A binder for this site on Paracoccus SoxS faced a mixed chemical problem: exposed hydrophobic side chains lay beside a pair of aspartates, with a C-terminal tail nearby. It had to cover the greasy surface without stranding polar groups. All binding effects described here were predicted by computer, as were the structures, and none was measured.

Target sequence: MLALAVSAVPVGSAARAPADGIAPRGLALVMVDRAGCSFCDAWRREILPGYGAHAIGRALPLAVVPIDGPWPDGLVLDRAPQITPSFLILRDRVEIARLEGYPGARHFWAALDDLILAARPRGTG

Starting nanobody: QVQLVESGGGLVRTGGSLRLSCAASGSTSGIGIVKWYRQAPGLQREWIATITLSGRTYYASSVEGRFTGSRENEETVYLYLNNLEPEDTAVYYCEVRLLASGESYWGQGTQVTVSS

Here is the predicted structure of the unmutated complex.
Amino acid sequence: MLALAVSAVPVGSAARAPADGIAPRGLALVMVDRAGCSFCDAWRREILPGYGAHAIGRALPLAVVPIDGPWPDGLVLDRAPQITPSFLILRDRVEIARLEGYPGARHFWAALDDLILAARPRGTG
Amino acid sequence: QVQLVESGGGLVRTGGSLRLSCAASGSTSGIGIVKWYRQAPGLQREWIATITLSGRTYYASSVEGRFTGSRENEETVYLYLNNLEPEDTAVYYCEVRLLASGESYWGQGTQVTVSS
Repeated sequence: MLALAVSAVPVGSAARAPADGIAPRGLALVMVDRAGCSFCDAWRREILPGYGAHAIGRALPLAVVPIDGPWPDGLVLDRAPQITPSFLILRDRVEIARLEGYPGARHFWAALDDLILAARPRGTG
Repeated sequence: QVQLVESGGGLVRTGGSLRLSCAASGSTSGIGIVKWYRQAPGLQREWIATITLSGRTYYASSVEGRFTGSRENEETVYLYLNNLEPEDTAVYYCEVRLLASGESYWGQGTQVTVSS
């Protein structure tokens, strides 16, 4: 049986597919989607191709998770997502902010920027 | 060990301009959110500007229109001080929130002195 070598290959228009979806430490963005979600499709068309080139995208490695699962282990969320798309900003697998819905290409990055700014920093010093 | 270096302060005349910089060294991650503060002698430290991760900027009303923040790269942020007045004389500090850790650090400060 010939095993296919699975290498780290850029997925689609620049998004990377991490092994379990989310790094155990550091920042991440989880995009919660569902098949047939037109706003999810719009985001994939408008944002995803440039995600890795954007400063926020470099700071927040992307994982895409279906709303119905399977969900990566060890996430601590404020609540189960109810809307697609939803965007969960995680630090060390803990939700620190959430954007529910896709506000369009003109506003998406600014919305994330504002959420990151408003999130409480971990202690000073 | 992360070290922050503010630089660019100095003595200028009224109406002059300076560029302050805030740079991280020894960091394993880039600079995230940067906030600028200043402290004049005998006064409390005053927030004056915020530069976000994407480079958007927010200013205190006392400096809006005269000061401009910008992100040079993941390690360096600038604050341009234009049309300086004697009331701008202060020690200027940057506070940096690192990307991966979320921890905040302060620089040592850089003196700005505006003569009439």

Numbering runs sequentially along each chain. At the start, the binder's CDR2 met the target helix carrying D113, D114 and L117, CDR1 contributed I33, and CDR3 reached the tail around R122.

## Trial 1: E103F

E103F in CDR3 increased predicted affinity and was kept. The glutamate had only grazed target R122 and G123, whereas phenylalanine lay along the tail from R122 to G125. Binder S104 gained a backbone hydrogen bond with G123, and binder Y105 met G125. The flat ring probably gave this glycine-rich stretch a surface to settle against.

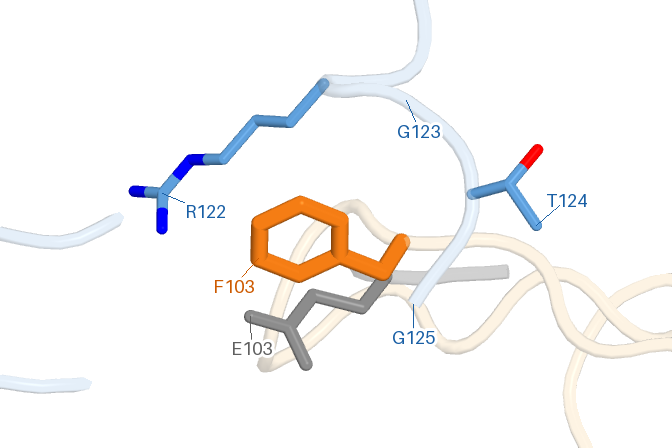
E103F beside target R122, G123, T124 and G125, with the old side chain gray, the new one orange and target residues blue. Dashes in these pictures mark polar contacts in a single prediction; the text follows the consensus of the predictions, so the two can differ.

## Trial 2: L99V+S101E+G102Q

With L99V+S101E+G102Q in CDR3, computed binding went down. Valine touched target A59 in place of L27 and I116, and the binder's S104 and Y105 lost target G125. Q102 kept its backbone bond to target R122 and added L27 and R91, apparently too little compensation. No single mutation could be blamed.

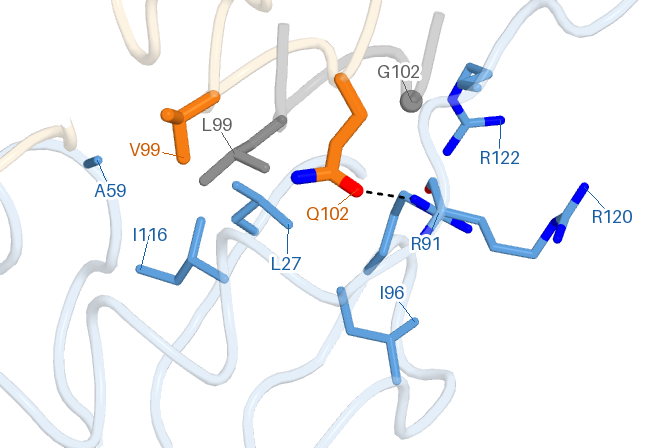
G102Q and L99V among target residues including L27, A59, R91, I116 and R122.

## Trial 3: T52A

T52A in CDR2 gave a predicted loss. Threonine had hydrogen-bonded to target D113, while alanine merely rested against L117. Removing the hydroxyl likely deprived the carboxylate of a useful partner.

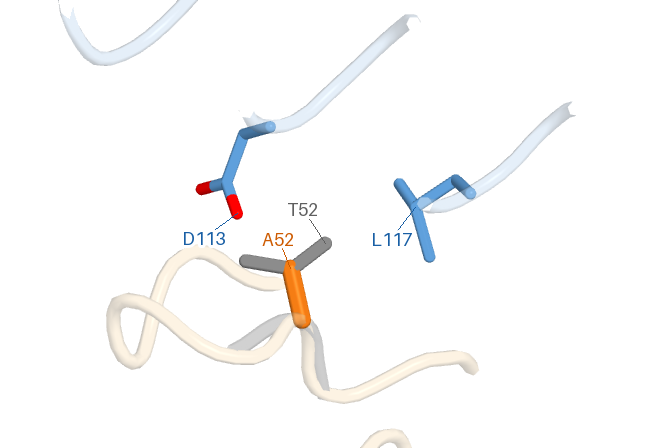
T52A with target D113 and L117.

## Trial 4: K35F

Predicted affinity decreased sharply with K35F in CDR1. Lysine had only brushed target L117, yet the variant could not be placed reliably on the target. That faint contact did not explain so large an effect.

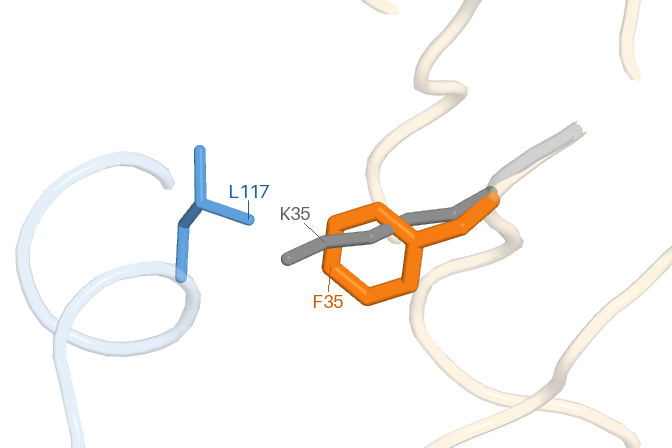
K35F laid onto the earlier design's pose, beside target L117.

## Trial 5: L99F

L99F in CDR3 produced a large predicted loss. Leucine had nestled against target L27 and I116; with phenylalanine, no dependable binding arrangement emerged. Both are hydrophobic, so shape probably mattered, with the rigid ring fitting poorly.

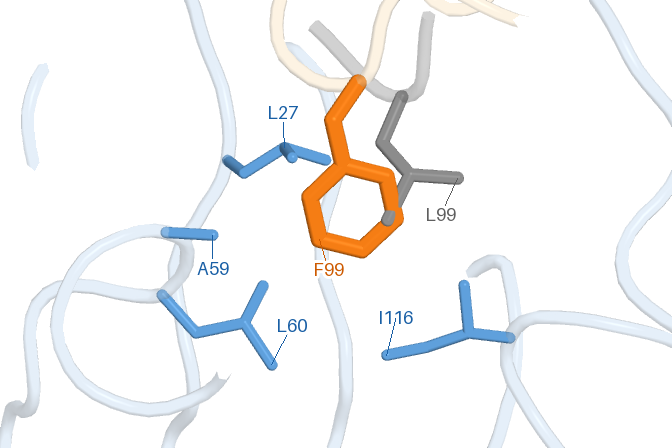
L99F with target L27, A59, L60 and I116.

## Trial 6: Y58D+R97K

Computed binding went far down with Y58D+R97K, and the model of the complex became uncertain. In CDR2, Y58 had hydrogen-bonded to target D114; in CDR3, R97 had bonded to the backbone of target I116, L117 and A119. Aspartate may have repelled D114, and lysine lacks arginine's fan of donors, but their effects were not separated.

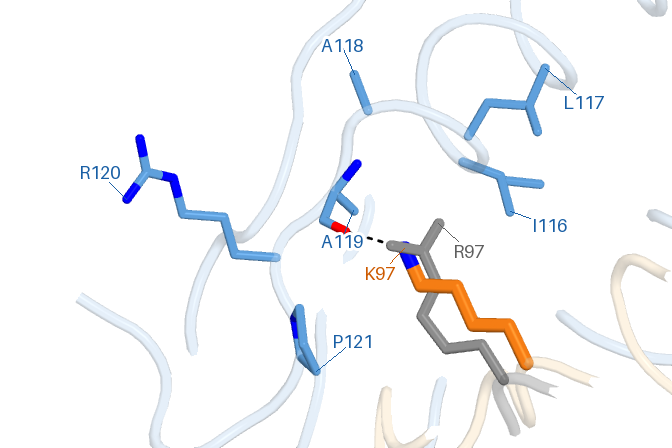
R97K beside the target stretch from I116 to P121.

## Trial 7: S54L

S54L in CDR2 brought a predicted gain and joined E103F in the best design so far. Leucine gave up serine's side-chain hydrogen bond to target D113 but kept the backbone one, lying against I56 and D113. Binder L53 gained its own backbone bond to D113. Better hydrophobic cover and backbone placement seemingly outweighed the losses, which included binder R56's packing against target A110 and binder Y58's bond to D114.

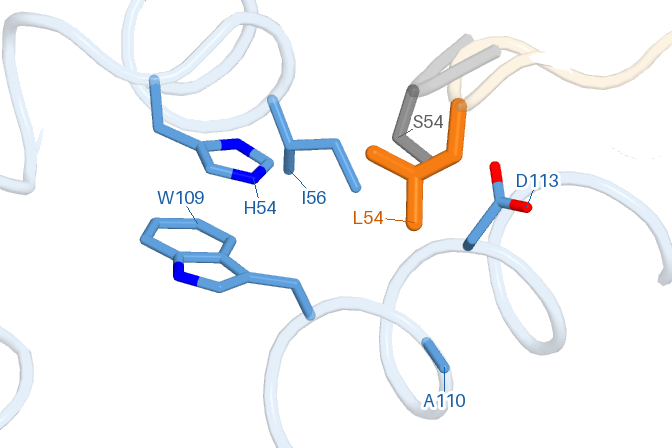
S54L with target H54, I56, W109, A110 and D113.

## Trial 8: T57V

T57V in CDR2 left predicted affinity essentially unchanged and was not kept. Neither residue made lasting contact with the target, which likely explained the indifference.

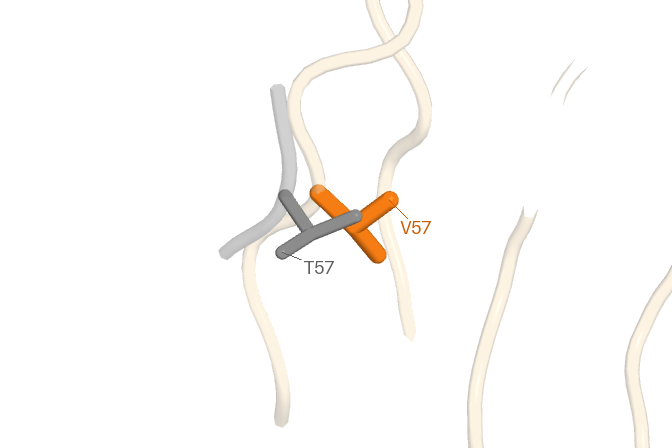
T57V, with no target residue near enough to draw.

## Trial 9: A100W

A100W in CDR3 decreased predicted affinity. Alanine had skimmed target G26, L27 and R91, and tryptophan still only skimmed the latter two. The added bulk bought no firm packing, though the contacts left the loss itself unexplained.

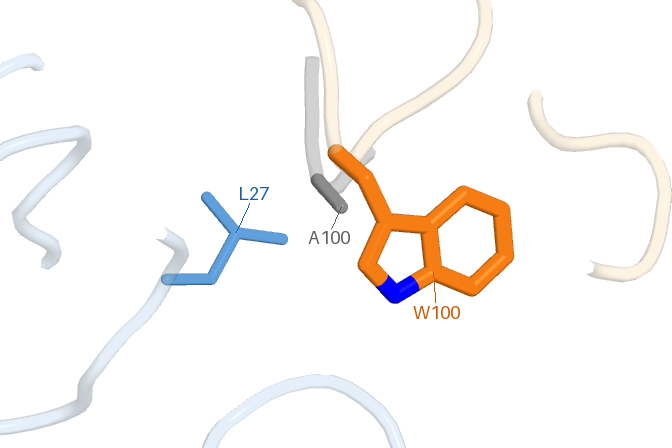
A100W beside target L27.

## Trial 10: L54F

A large predicted loss followed L54F in CDR2. Leucine had covered target I56 and D113, while the phenylalanine variant found no convincing placement. The spot may have suited a branched aliphatic chain better than a flat ring.

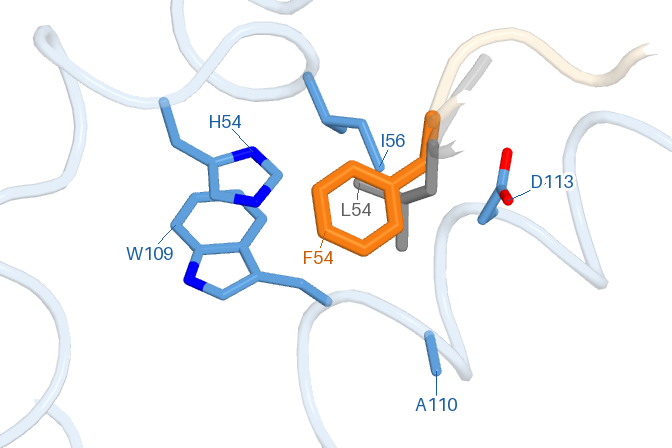
L54F with target H54, I56, W109, A110 and D113.

## Trial 11: R97I+G102E+S104E

R97I+G102E+S104E in CDR3 sent computed binding steeply down. All three positions lost their hydrogen bonds to the target backbone, and E102 sat near the like-charged target D92. Binder S101 and F103 also lost contacts with the tail. Together, the mutations seemed to disrupt the pairing between loop and tail.

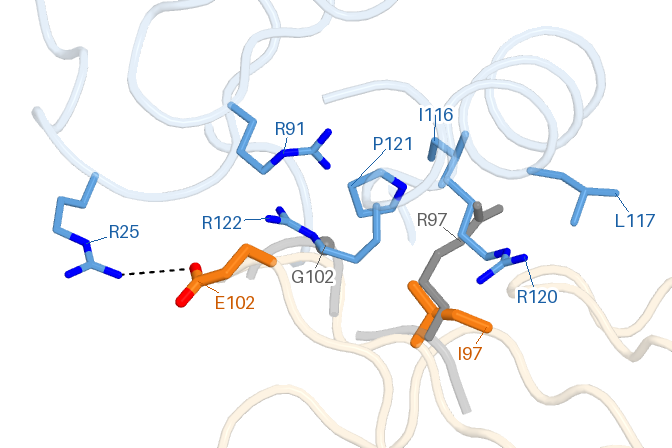
G102E and R97I among target residues including R91, I116, L117, P121 and R122.

## Trial 12: I31P+A100Q

Predicted affinity increased with I31P+A100Q, and both were carried forward. In CDR3, glutamine settled against target L27, which alanine had hardly reached, and binder L99 gained a backbone hydrogen bond to target R91. Binder L53 shifted from target I56 to I116. Position 31 in CDR1 had no persistent contact either way; proline might have stiffened that loop, but neither mutation was tested alone.

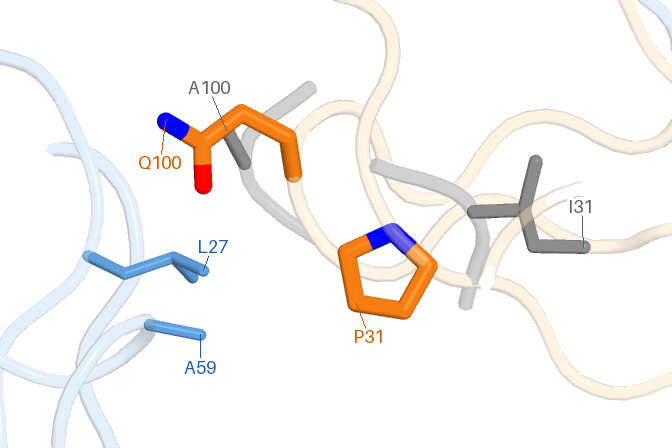
A100Q and I31P with target L27 and A59.

## Trial 13: G32Q+I33A+L53M

Computed binding went up with G32Q+I33A+L53M, making this the best design so far. In CDR1, position 32 remained without a stable contact, and A33 surrendered most of isoleucine's contact with target I116 and L117. In CDR2, M53 moved from target I116 to I56, while binder T50 reached L117 and binder L54 reached target H54. Binder R97 lost its bond to I116. The smaller A33 perhaps let CDR2 reseat, although the credit belonged to the set.

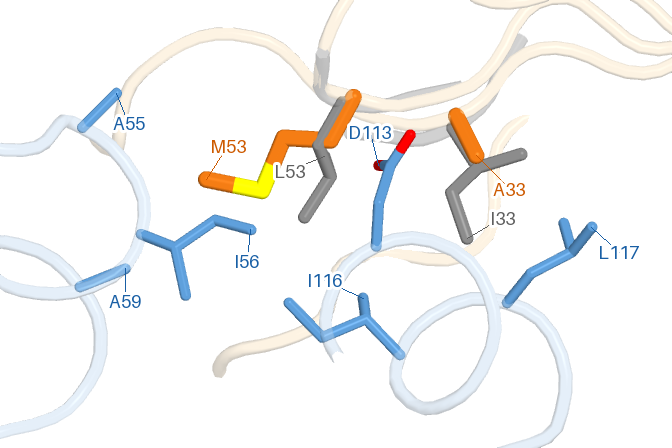
L53M and I33A with target A55, I56, A59, D113, I116 and L117.

## Trial 14: L54W

L54W in CDR2 resulted in a predicted loss. Tryptophan retained leucine's contacts, reached target A110 and hydrogen-bonded to target H54. However, binder M53 swapped target I56 for I116 and lost its backbone bond to D113. The extra contacts apparently came at the neighbor's expense.

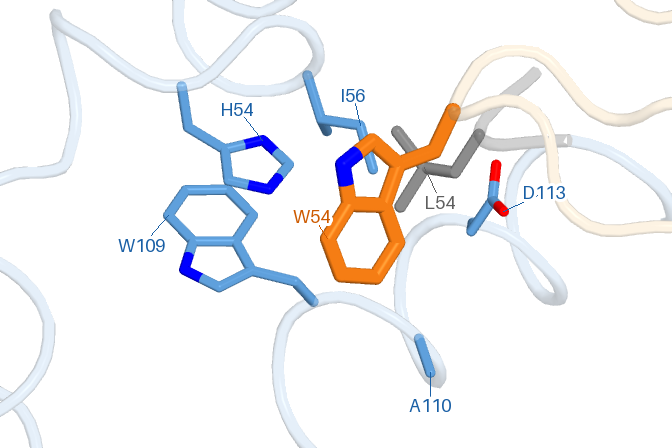
L54W with target H54, I56, W109, A110 and D113.

## Trial 15: R56G+L99Y+G102R

Predicted affinity decreased greatly with R56G+L99Y+G102R, and no trustworthy complex was obtained. Glycine removed the CDR2 side chain that had formed salt bridges with target D113 and D114. In CDR3, tyrosine put a ring where phenylalanine had fared badly, and arginine replaced a glycine paired with the positively charged target R122. Any of these could have contributed.

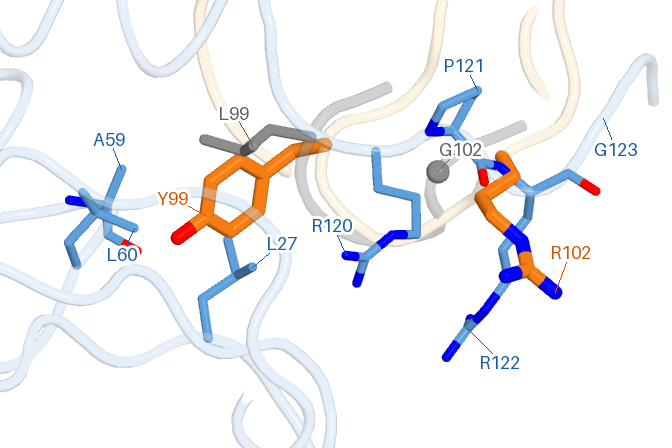
L99Y and G102R laid onto the earlier design's pose, with target L27, A59, L60 and R120 to G123.

## Trial 16: R56Q+S104T

R56Q+S104T brought computed binding down. In CDR2, glutamine still hydrogen-bonded to target A110, D113 and D114, but could not form arginine's salt bridges. In CDR3, threonine lost serine's backbone bonds with target G123 and G125. Lost charge, awkward beta branching or both may have been responsible.

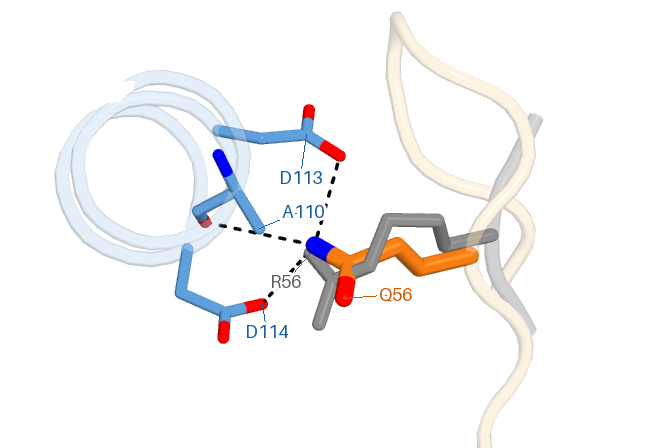
R56Q with target A110, D113 and D114.

## Trial 17: L54V

L54V in CDR2 decreased predicted affinity. Valine still touched target I56 and D113 but missed H54 and W109, and binder positions 53 and 54 both lost their backbone bonds to D113. It was probably too short, and branched too near the backbone.

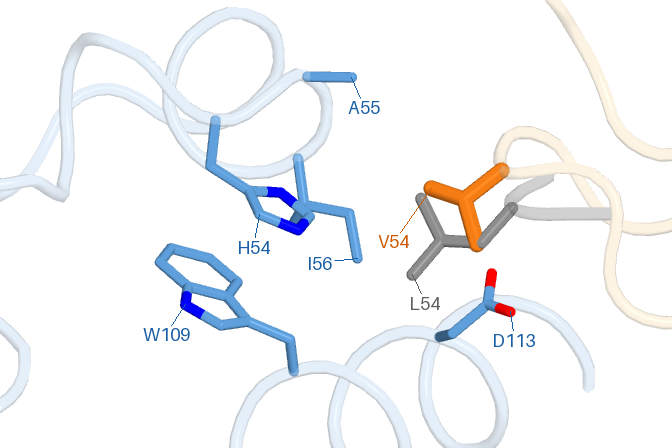
L54V with target H54, A55, I56, W109 and D113.

## The final design

The overall best came from trial 13 and carried I31P+G32Q+I33A+L53M+S54L+A100Q+E103F. It showed a large predicted gain over the start, with a confidently modelled interface.

Final sequence: QVQLVESGGGLVRTGGSLRLSCAASGSTSGPQAVKWYRQAPGLQREWIATITMLGRTYYASSVEGRFTGSRENEETVYLYLNNLEPEDTAVYYCEVRLLQSGFSYWGQGTQVTVSS

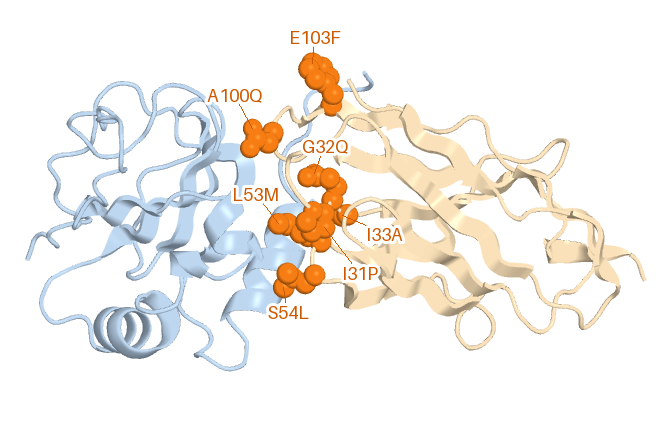
The whole final complex, with the target pale blue, the binder pale orange and side chains that differ from the start as orange spheres.

In CDR2, the predictions favored surrounding target D113 and D114 with polar partners: a hydroxyl at binder 52, backbone bonds from 53 and 54, and probably arginine at 56 and tyrosine at 58, which were changed only in combinations. Leucine suited binder 54, against target H54, I56 and W109, and binder 99, against target L27 and I116. Along the target's tail, they favored phenylalanine at 103, with R97 retained and the small S101, G102 and S104 pairing through their backbones.

They disfavored aromatic replacements at binder 35, 54, 99 and 100, valine at 54, and the combinations that put acids near target aspartates. Above all, they argued against buying extra side-chain contact at the cost of the backbone hydrogen bonds to D113 and the tail.